The binder covers a mostly helical surface of the CCR4-NOT transcription complex subunit 9-like protein from Manihot esculenta, where hydrophobic side chains lie among charged and polar ones.

The target sequence, possibly a single domain: MHHESLRRSSLVVLEALVKVDDAKVIGFFLKYDMITSFLNCMEFGGALSRTTATFIVHRILLNKDVLSHCDQAGRFLDILRRLELMINKLAKDGSLAEDTRKQLLKQIILCYHRLSENPSAYAKLRNRLPKELRDSSFTDILHVNFKGFTFTVRV

The starting binder, a nanobody: QVQLQESGGGLVQAGGSLRLSCAASGRTDSIGAMGWFRQAPGKEREFVAAIGLIGGSTKYVDSVKGRFTISRDNSKNTVYLEMNSLKPEDTAVYYCGASFFHHLGEDDLDNVNYWGQGTQVTVSS

Backbone model:
């Protein structure tokens, strides 16, 4: 049995749980430090697992208690570092199908957008945006306003 | 990379039934969920029902619960919508949608990756 198969099955359940937007679910995620597990899946999983994990991370970041926790625990730099690594890998990975590449990039951009809405995270983000979002690496997918951090996924 | 083909629409009297089918072809191994959305004249496209292709979980908009049933074949390439006790309010173009994600619901219009061409359902009073 591959670790990826177990990862995918777990992520299917977690995808459903984050959509409920339940304070008990969020409390559970924070109590058991599941954010670190999601970040690991986001960074190291297969393409579908990375996409689902990044969706989960984005959804939990919408919750203000999660953002407060990340700020107090000093997690923003780690999250930003992982997002940067994912962008670097995505720019270099020629083996992904285009629609998979688009979906994963969309979820990463949604994470950056949400983080930019928090003053503490924005302070760390404003000078650390990956060059691949600013150069021609994703011009087939993105419209980017670099200094305003505006990103639009092309249809 | 994925094509969706709907069938089964048509004209039916109120209280009647229809069965919609959606066949997926192409690179279907990346699809986590499929579902049905509908668009009535002058309205926005809205969620109707979805089924997860790994766990088989289903979700329905409240207005169709108890009347509509979504199901799939064992190959996971075809999904069906059984529509019973149809009302004039169910009149719409019904679109099949497929997503990389494993769960679709009311807030997921932007998370549908592939759309079919639509099939007209008309329920006369």
């Amino acid at each position: 049995m591959h670790h990826e198969s177990l990862r995918r099955s777990s992520l299917v359940v977690l995808e459903a749980l984050v959509k409920v937007d339940d304070a008990k679910v969020i409390g559970f995620f924070l109590k058991y430090d599941m954010i670190t597990s999601f970040l690991n899946c986001m960074e190291f999983g297969g393409a579908l697992s990375r996409t689902t994990a990044t969706f989960i991370v984005h959804r939990i970041l919408l919750n203000k208690d999660v953002l407060s926790h990340c700020d107090q625990a000093g997690r923003f730099l780690d999250i930003l570092r992982r997002l940067e690594l994912m962008i670097n890998k995505l720019a270099k990975d020629g083996s992904l199908a285009e629609d998979t590449r688009k979906q994963l990039l969309k979820q990463i951009i949604l994470c950056y957008h949400r983080l930019s809405e928090n003053p503490s995270a924005y302070a760390k983000l404003r000078n650390r945006l990956p060059k691949e979002l600013r150069d021609s690496s994703f011009t087939d997918i993105l419209h980017v306003n670099f200094k305003g951090f505006t990103f639009t996924v092309r249809v | 990379q994925v094509q969706l083909q709907e069938s089964g629409g048509g004209l039916v009297q109120a209280g009647g039934s229809l069965r919609l089918s959606c066949a997926a072809s192409g690179r279907t191994d990346s699809i986590g969920a499929m579902g049905w959305f509908r668009q009535a004249p002058g309205k926005e496209r809205e969620f109707v029902a979805a089924i997860g292709l790994i766990g088989g979980s289903t979700k329905y908009v409240d207005s169709v619960k108890g009347r509509f049933t979504i199901s799939r074949d064992n190959s996971k390439n075809t999904v069906y919508l059984e529509m019973n006790s149809l009302k004039p309010e169910d009149t719409a173009v019904y679109y099949c949608g497929a997503s990389f994600f494993h769960h679709l619901g009311e807030d997921d219009l932007d998370n549908v990756n592939y759309w079919g061409q639509g099939t007209q359902v008309t329920v006369s009073s």

Residues are numbered sequentially along each chain, without an antibody numbering scheme. All structures and binding effects here come from computer prediction, not from experiment. Each trial edits the binder and is compared with the best design so far.

## Trial 1: Positions 100 and 111

What does Phe100→Ala/Asn111→Asp do to the binder's CDR3 loop? Phe100 rests against the target's Asp99, Thr100 and Gln103, while Asn111 grazes Phe55, Lys106 and Gln107.

The pair is expected to hurt binding, and no reliable pose emerges. Losing the ring's packing or putting a charge near Phe55 could each be responsible.

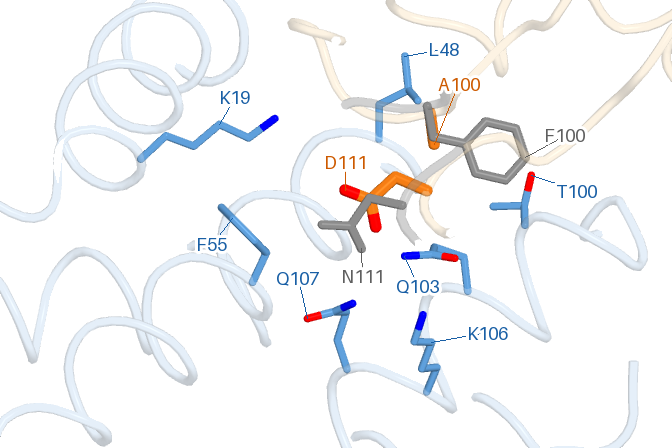
Phe100→Ala/Asn111→Asp near target Leu48, Phe55, Thr100 and Gln103, with old side chains gray, new ones orange and target residues blue. These views use one predicted model apiece and draw its polar contacts as dashes; some don't hold up in repeat predictions, and the text doesn't count them.

## Trial 2: A hydroxyl and an amide

How does Phe100→Tyr/Asp110→Asn compare? Phe100 lies on the target's Asp99, Thr100 and Gln103, and Asp110 has a backbone hydrogen bond with Lys106.

This design ranks lower, and its placement is uncertain. The added hydroxyl may crowd the site, or the lost charge may matter near Lys106; no dependable contacts settle it.

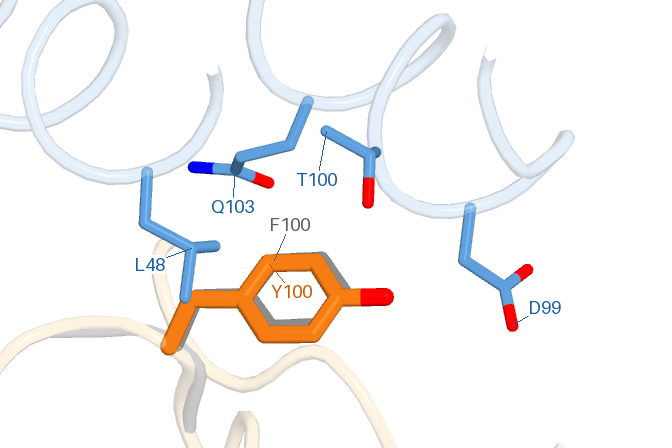
Phe100→Tyr beside target Leu48, Asp99, Thr100 and Gln103.

## Trial 3: CDR2 and CDR3

What follows from Gly55→Ser/His102→Tyr? The binder's Gly55 has no steady contact, while His102 packs against the target's Val12 and Glu15 and hydrogen-bonds to Glu15.

Predicted binding is stronger, and both edits stay. Tyr102 gives up the side-chain bond to Glu15, keeps the backbone one and extends its packing to Leu11 and Thr52. Ser55 brushes Val12, which the binder's Ile54 now packs against. Broader coverage of this nonpolar patch probably helps, though neither edit is tested alone.

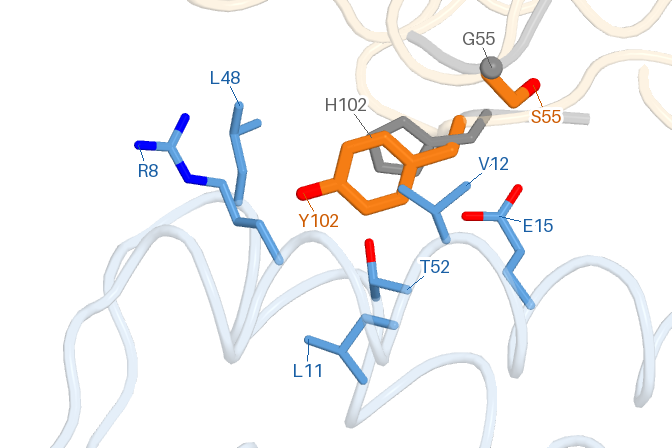
Gly55→Ser/His102→Tyr with target Arg8, Leu11, Val12, Glu15 and Thr52.

## Trial 4: Neighbors in CDR3

What happens with Asp110→Tyr/Asn111→Leu? Asp110 has its backbone bond with the target's Lys106, and Asn111 only skims Phe55, Gln103, Lys106 and Gln107.

These edits are expected to enhance affinity and are carried forward. Tyr110 packs against the target's Leu110, and Leu111 against Phe55. Together they plausibly shield hydrophobic surface that the small polar residues left exposed.

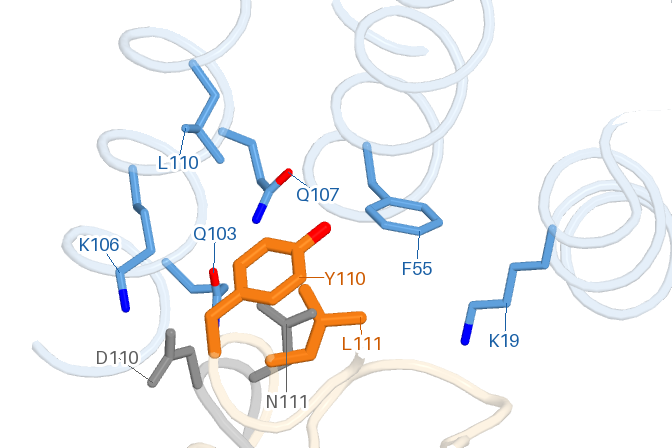
Asp110→Tyr/Asn111→Leu with target Phe55, Lys106, Gln107 and Leu110.

## Trial 5: Valine and arginine

Where does Ser30→Val/Leu111→Arg lead? Ser30, in CDR1, lightly touches the target's Leu48, and Leu111 sits against Phe55.

The result is expected to be a much weaker binder, with no trustworthy pose. Arginine may disrupt the Phe55 packing and bring positive charge near the target's Lys19, although Val30 could contribute.

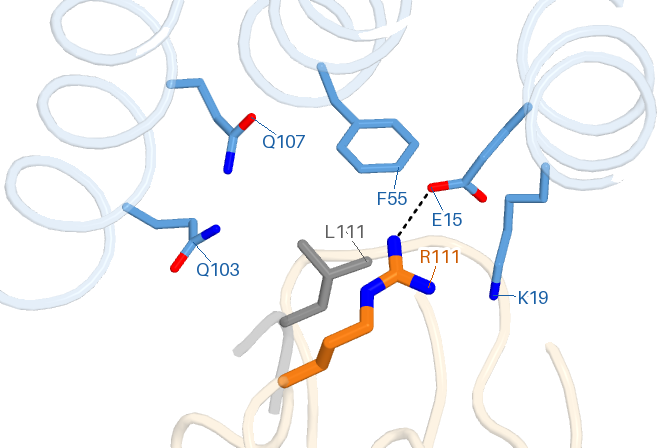
Leu111→Arg near target Glu15, Lys19 and Phe55.

## Trial 6: Two larger side chains

What about Ser30→Ile/Asp108→Glu? Ser30 just reaches the target's Leu48, and Asp108 forms a salt bridge with Lys19.

Predicted binding is weaker. Glu108 keeps the bridge and packs against Lys19, while Ile30 only grazes Leu48 and Thr100. The binder's Asn113 gains a hydrogen bond to Gln103, but Tyr110 leaves the target's Leu110. Perhaps the longer acid shifts the loop at the expense of that packing.

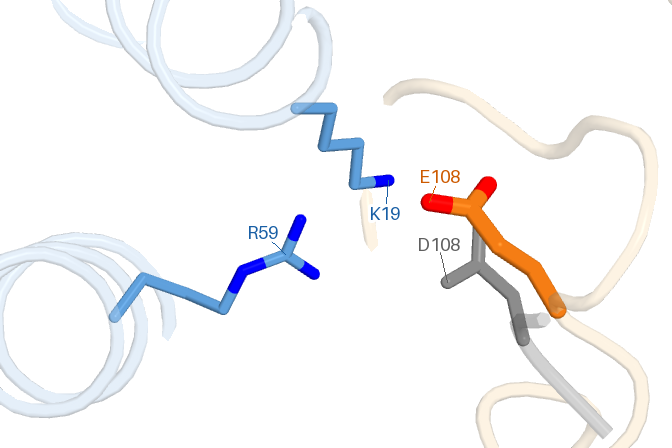
Asp108→Glu with target Lys19 and Arg59.

## Trial 7: Adjacent rings

How does the interface respond to Phe101→Ser/Tyr102→Phe? Phe101 nestles among the target's Glu15, Thr51, Thr52, Phe55, Gln103 and Gln107. Tyr102 covers Leu11, Val12, Glu15 and Thr52, hydrogen-bonding to Arg8 and, through the backbone, Glu15.

The design ranks far lower and cannot be placed with confidence. Serine probably leaves the central pocket unfilled, while Phe102 lacks the hydroxyl that could reach Arg8.

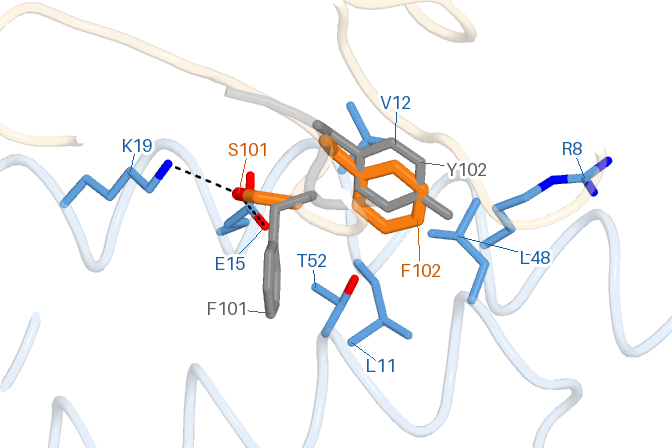
Phe101→Ser/Tyr102→Phe with target Arg8, Leu11, Val12, Glu15 and Thr52.

## Trial 8: Leucine and glutamate

What comes of Phe100→Leu/Leu111→Glu? Phe100 now touches the target's Leu48 as well as Asp99, Thr100 and Gln103, and Leu111 covers Phe55.

The edits are expected to reduce affinity. Leu100 retains only Asp99 and Gln103, and Glu111 trades Phe55 for a salt bridge with Lys19. The binder's Tyr102 gains Leu48 and Ser49, but Phe101 loses Thr52 and Gln107, and Tyr110 loses Leu110. The new contacts apparently cannot repay the lost packing.

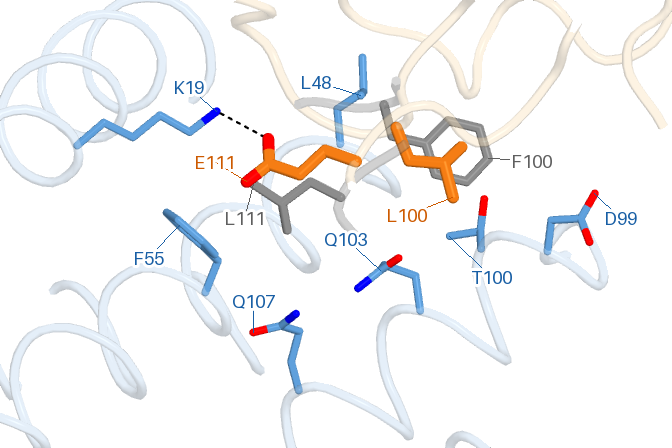
Phe100→Leu/Leu111→Glu with target Lys19, Leu48, Phe55, Asp99 and Gln103.

## Trial 9: Two tyrosines

What is the effect of Tyr102→Asp/Tyr114→Ile? Tyr102 spans the target's Arg8, Leu11, Val12, Glu15 and Thr52, while Tyr114 packs against Asp99 and hydrogen-bonds to it.

Predicted binding is much weaker. Asp102 keeps only Val12 and the backbone bond to Glu15, and Ile114 touches Asp99 without hydrogen bonding. The binder's Phe101 and His103 also lose contacts, despite gains elsewhere. A short acid likely covers this patch poorly and is repelled by Glu15, though Ile114 may share the cost.

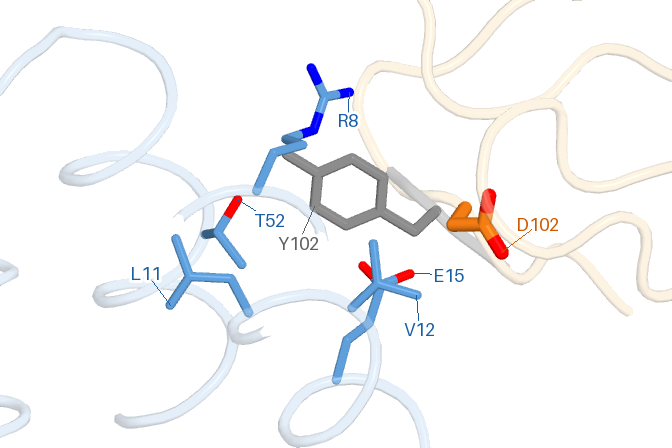
Tyr102→Asp with target Arg8, Leu11, Val12, Glu15 and Thr52.

## Trial 10: Positions 108 and 111

How does Asp108→Ala/Leu111→Gln fare? Asp108 pairs with the target's Lys19, and Leu111 leans on Phe55.

This combination is expected to hurt greatly, and the pose becomes unreliable. Alanine cannot form a salt bridge, and glutamine is a more polar partner for Phe55, so two supports may go at once.

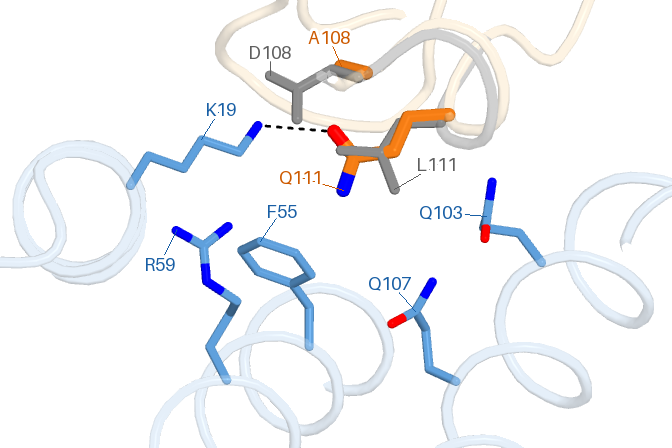
Asp108→Ala/Leu111→Gln with target Lys19, Phe55 and Arg59.

## Trial 11: Positions 55 and 114

What changes with Ser55→Tyr/Tyr114→Leu? Ser55 brushes the target's Val12, and Tyr114 has its packing and hydrogen bond at Asp99.

The design ranks lower. Tyr55 packs against Ser9 and Val12 and hydrogen-bonds to Ser9, while Leu114 keeps only packing at Asp99. The binder's Arg27, Ser30 and Ile54 gain contacts, but Phe100 loses Leu48 and Tyr110 loses Leu110. The binder may be shifting to favor its edge over CDR3.

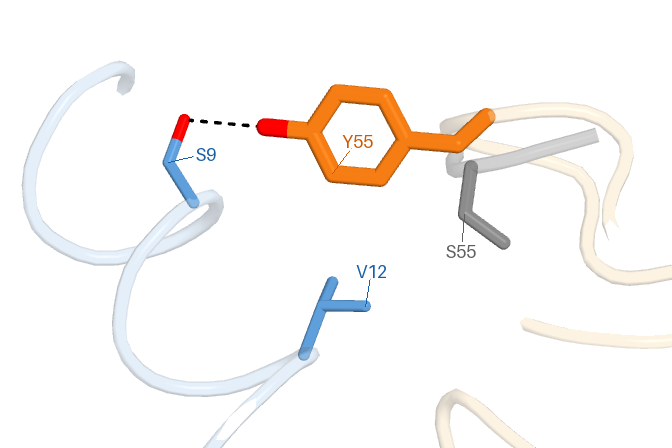
Ser55→Tyr with target Ser9 and Val12, the old binder laid onto the new pose.

## Trial 12: A glycine in CDR1

What does Gly32→Asn do on its own? The binder's Gly32 makes no consistent contact with the target.

It is expected to help, and it joins the best design so far. Asn32 only grazes the target's Leu48. The binder's Ile54 leaves Val12, and His103 switches to packing against Val12 and hydrogen bonding to Glu15. These contacts do not clearly explain the gain; replacing a flexible glycine may steady the loop.

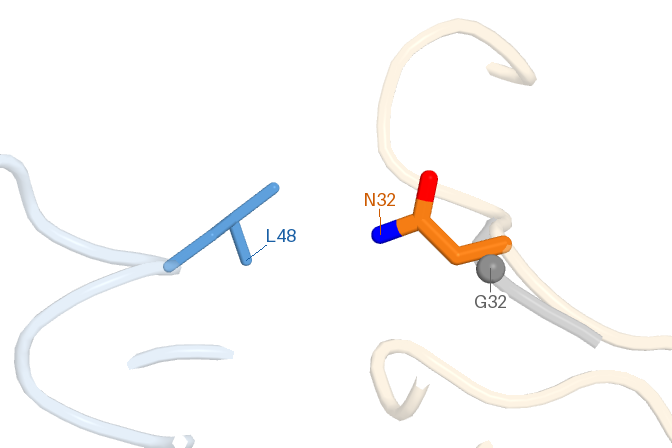
Gly32→Asn beside target Leu48.

## Trial 13: Serine and phenylalanine

What should we expect from Asp108→Ser/Tyr110→Phe? Asp108 bridges to the target's Lys19, while Tyr110 lies against Leu110 and has a backbone bond with Lys106.

The variant is expected to be a far weaker binder, and its pose is unresolved. Phenylalanine could in principle preserve tyrosine's contacts, making the lost salt bridge the likelier cause, though the edits are not separated.

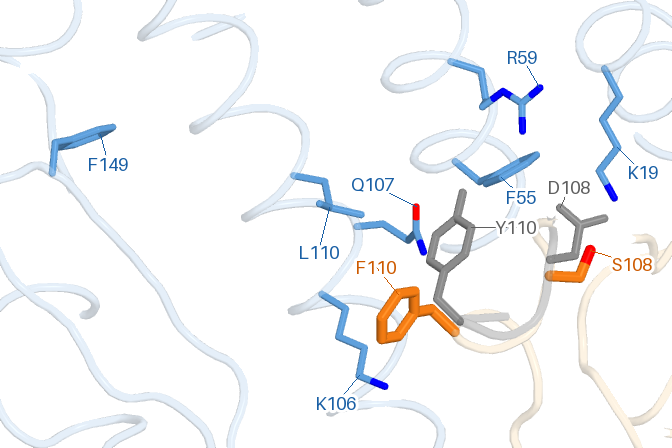
Asp108→Ser/Tyr110→Phe with target Lys19, Lys106 and Leu110.

## Trial 14: Positions 100 and 114

How does the target receive Phe100→His/Tyr114→Asn? Phe100 packs against its Leu48, Asp99, Thr100 and Gln103, and Tyr114 both touches and hydrogen-bonds to Asp99.

Predicted binding is stronger, so both edits are kept. His100 packs against Leu48 and Thr100 and hydrogen-bonds to Thr100, while Asn114 merely skims Asp99. The binder's Tyr110 and Leu111 gain backbone bonds with Gln103, and Asn113 bonds to the backbone of Asp99. Together, the smaller polar residues may let the loop settle against this helix.

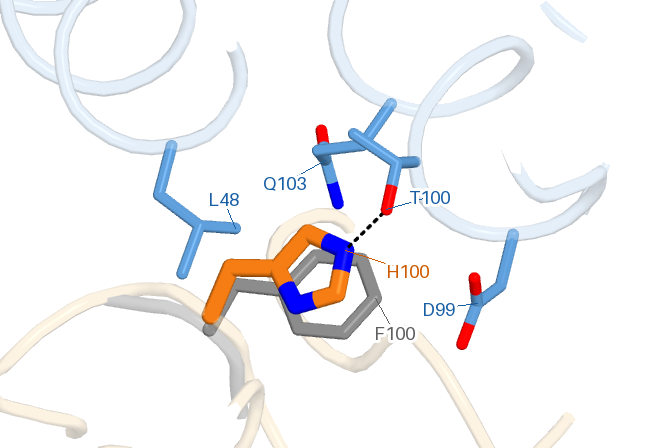
Phe100→His with target Leu48, Asp99, Thr100 and Gln103.

## Trial 15: Moving a hydroxyl

What if the rings trade places, as in Phe101→Tyr/Tyr102→Phe? Phe101 fills the space among the target's Glu15, Thr51, Thr52, Phe55, Gln103 and Gln107. Tyr102 covers Leu11, Val12, Glu15 and Thr52, with a backbone bond to Glu15.

The swap is expected to reduce affinity sharply, and no credible pose remains. The pocket may lack room for a hydroxyl. However, Phe102 also appears in trial 7, so it could contribute to both losses.

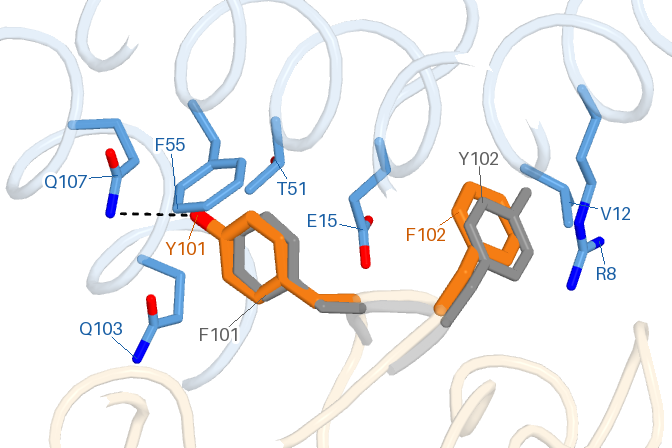
Phe101→Tyr/Tyr102→Phe with target Val12, Glu15, Thr51, Phe55 and Gln107.

## What the target wants

The best design overall comes from trial 14 and carries Gly32→Asn/Gly55→Ser/Phe100→His/His102→Tyr/Asp110→Tyr/Asn111→Leu/Tyr114→Asn. It ranks far higher than the start, with a confidently predicted interface.

Its sequence: QVQLQESGGGLVQAGGSLRLSCAASGRTDSINAMGWFRQAPGKEREFVAAIGLISGSTKYVDSVKGRFTISRDNSKNTVYLEMNSLKPEDTAVYYCGASHFYHLGEDDLYLVNNWGQGTQVTVSS

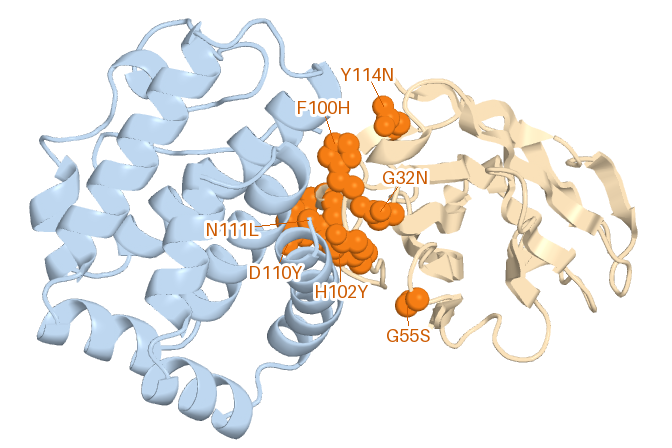
The whole final complex, with the target pale blue, the binder pale orange and side chains that differ from the start as orange spheres.

The predictions favor an interface carried by CDR3, although paired edits leave most individual contributions inferred. Its core is the binder's Phe101 in the pocket beside the target's Phe55, Tyr102 over Leu11 and Val12, Leu111 against Phe55 and Tyr110 against Leu110.

Around that core, they favor well-placed polar groups: the binder's His100 at the target's Thr100, His103 at Glu15, Asp108 at Lys19, and a small Asn114 beside backbone bonds to Asp99 and Gln103. CDR1 supports the edge, with Arg27 bridging to Asp99 and Ser30 and Asn32 near Leu48.

They argue against disturbing the binder's Phe101 and Tyr102 pair, putting an acid at 102, replacing Leu111 with a charged or polar residue, or removing or lengthening the acid at 108. Above all, avoid gaining a salt bridge or peripheral contact at the price of CDR3's hydrophobic packing.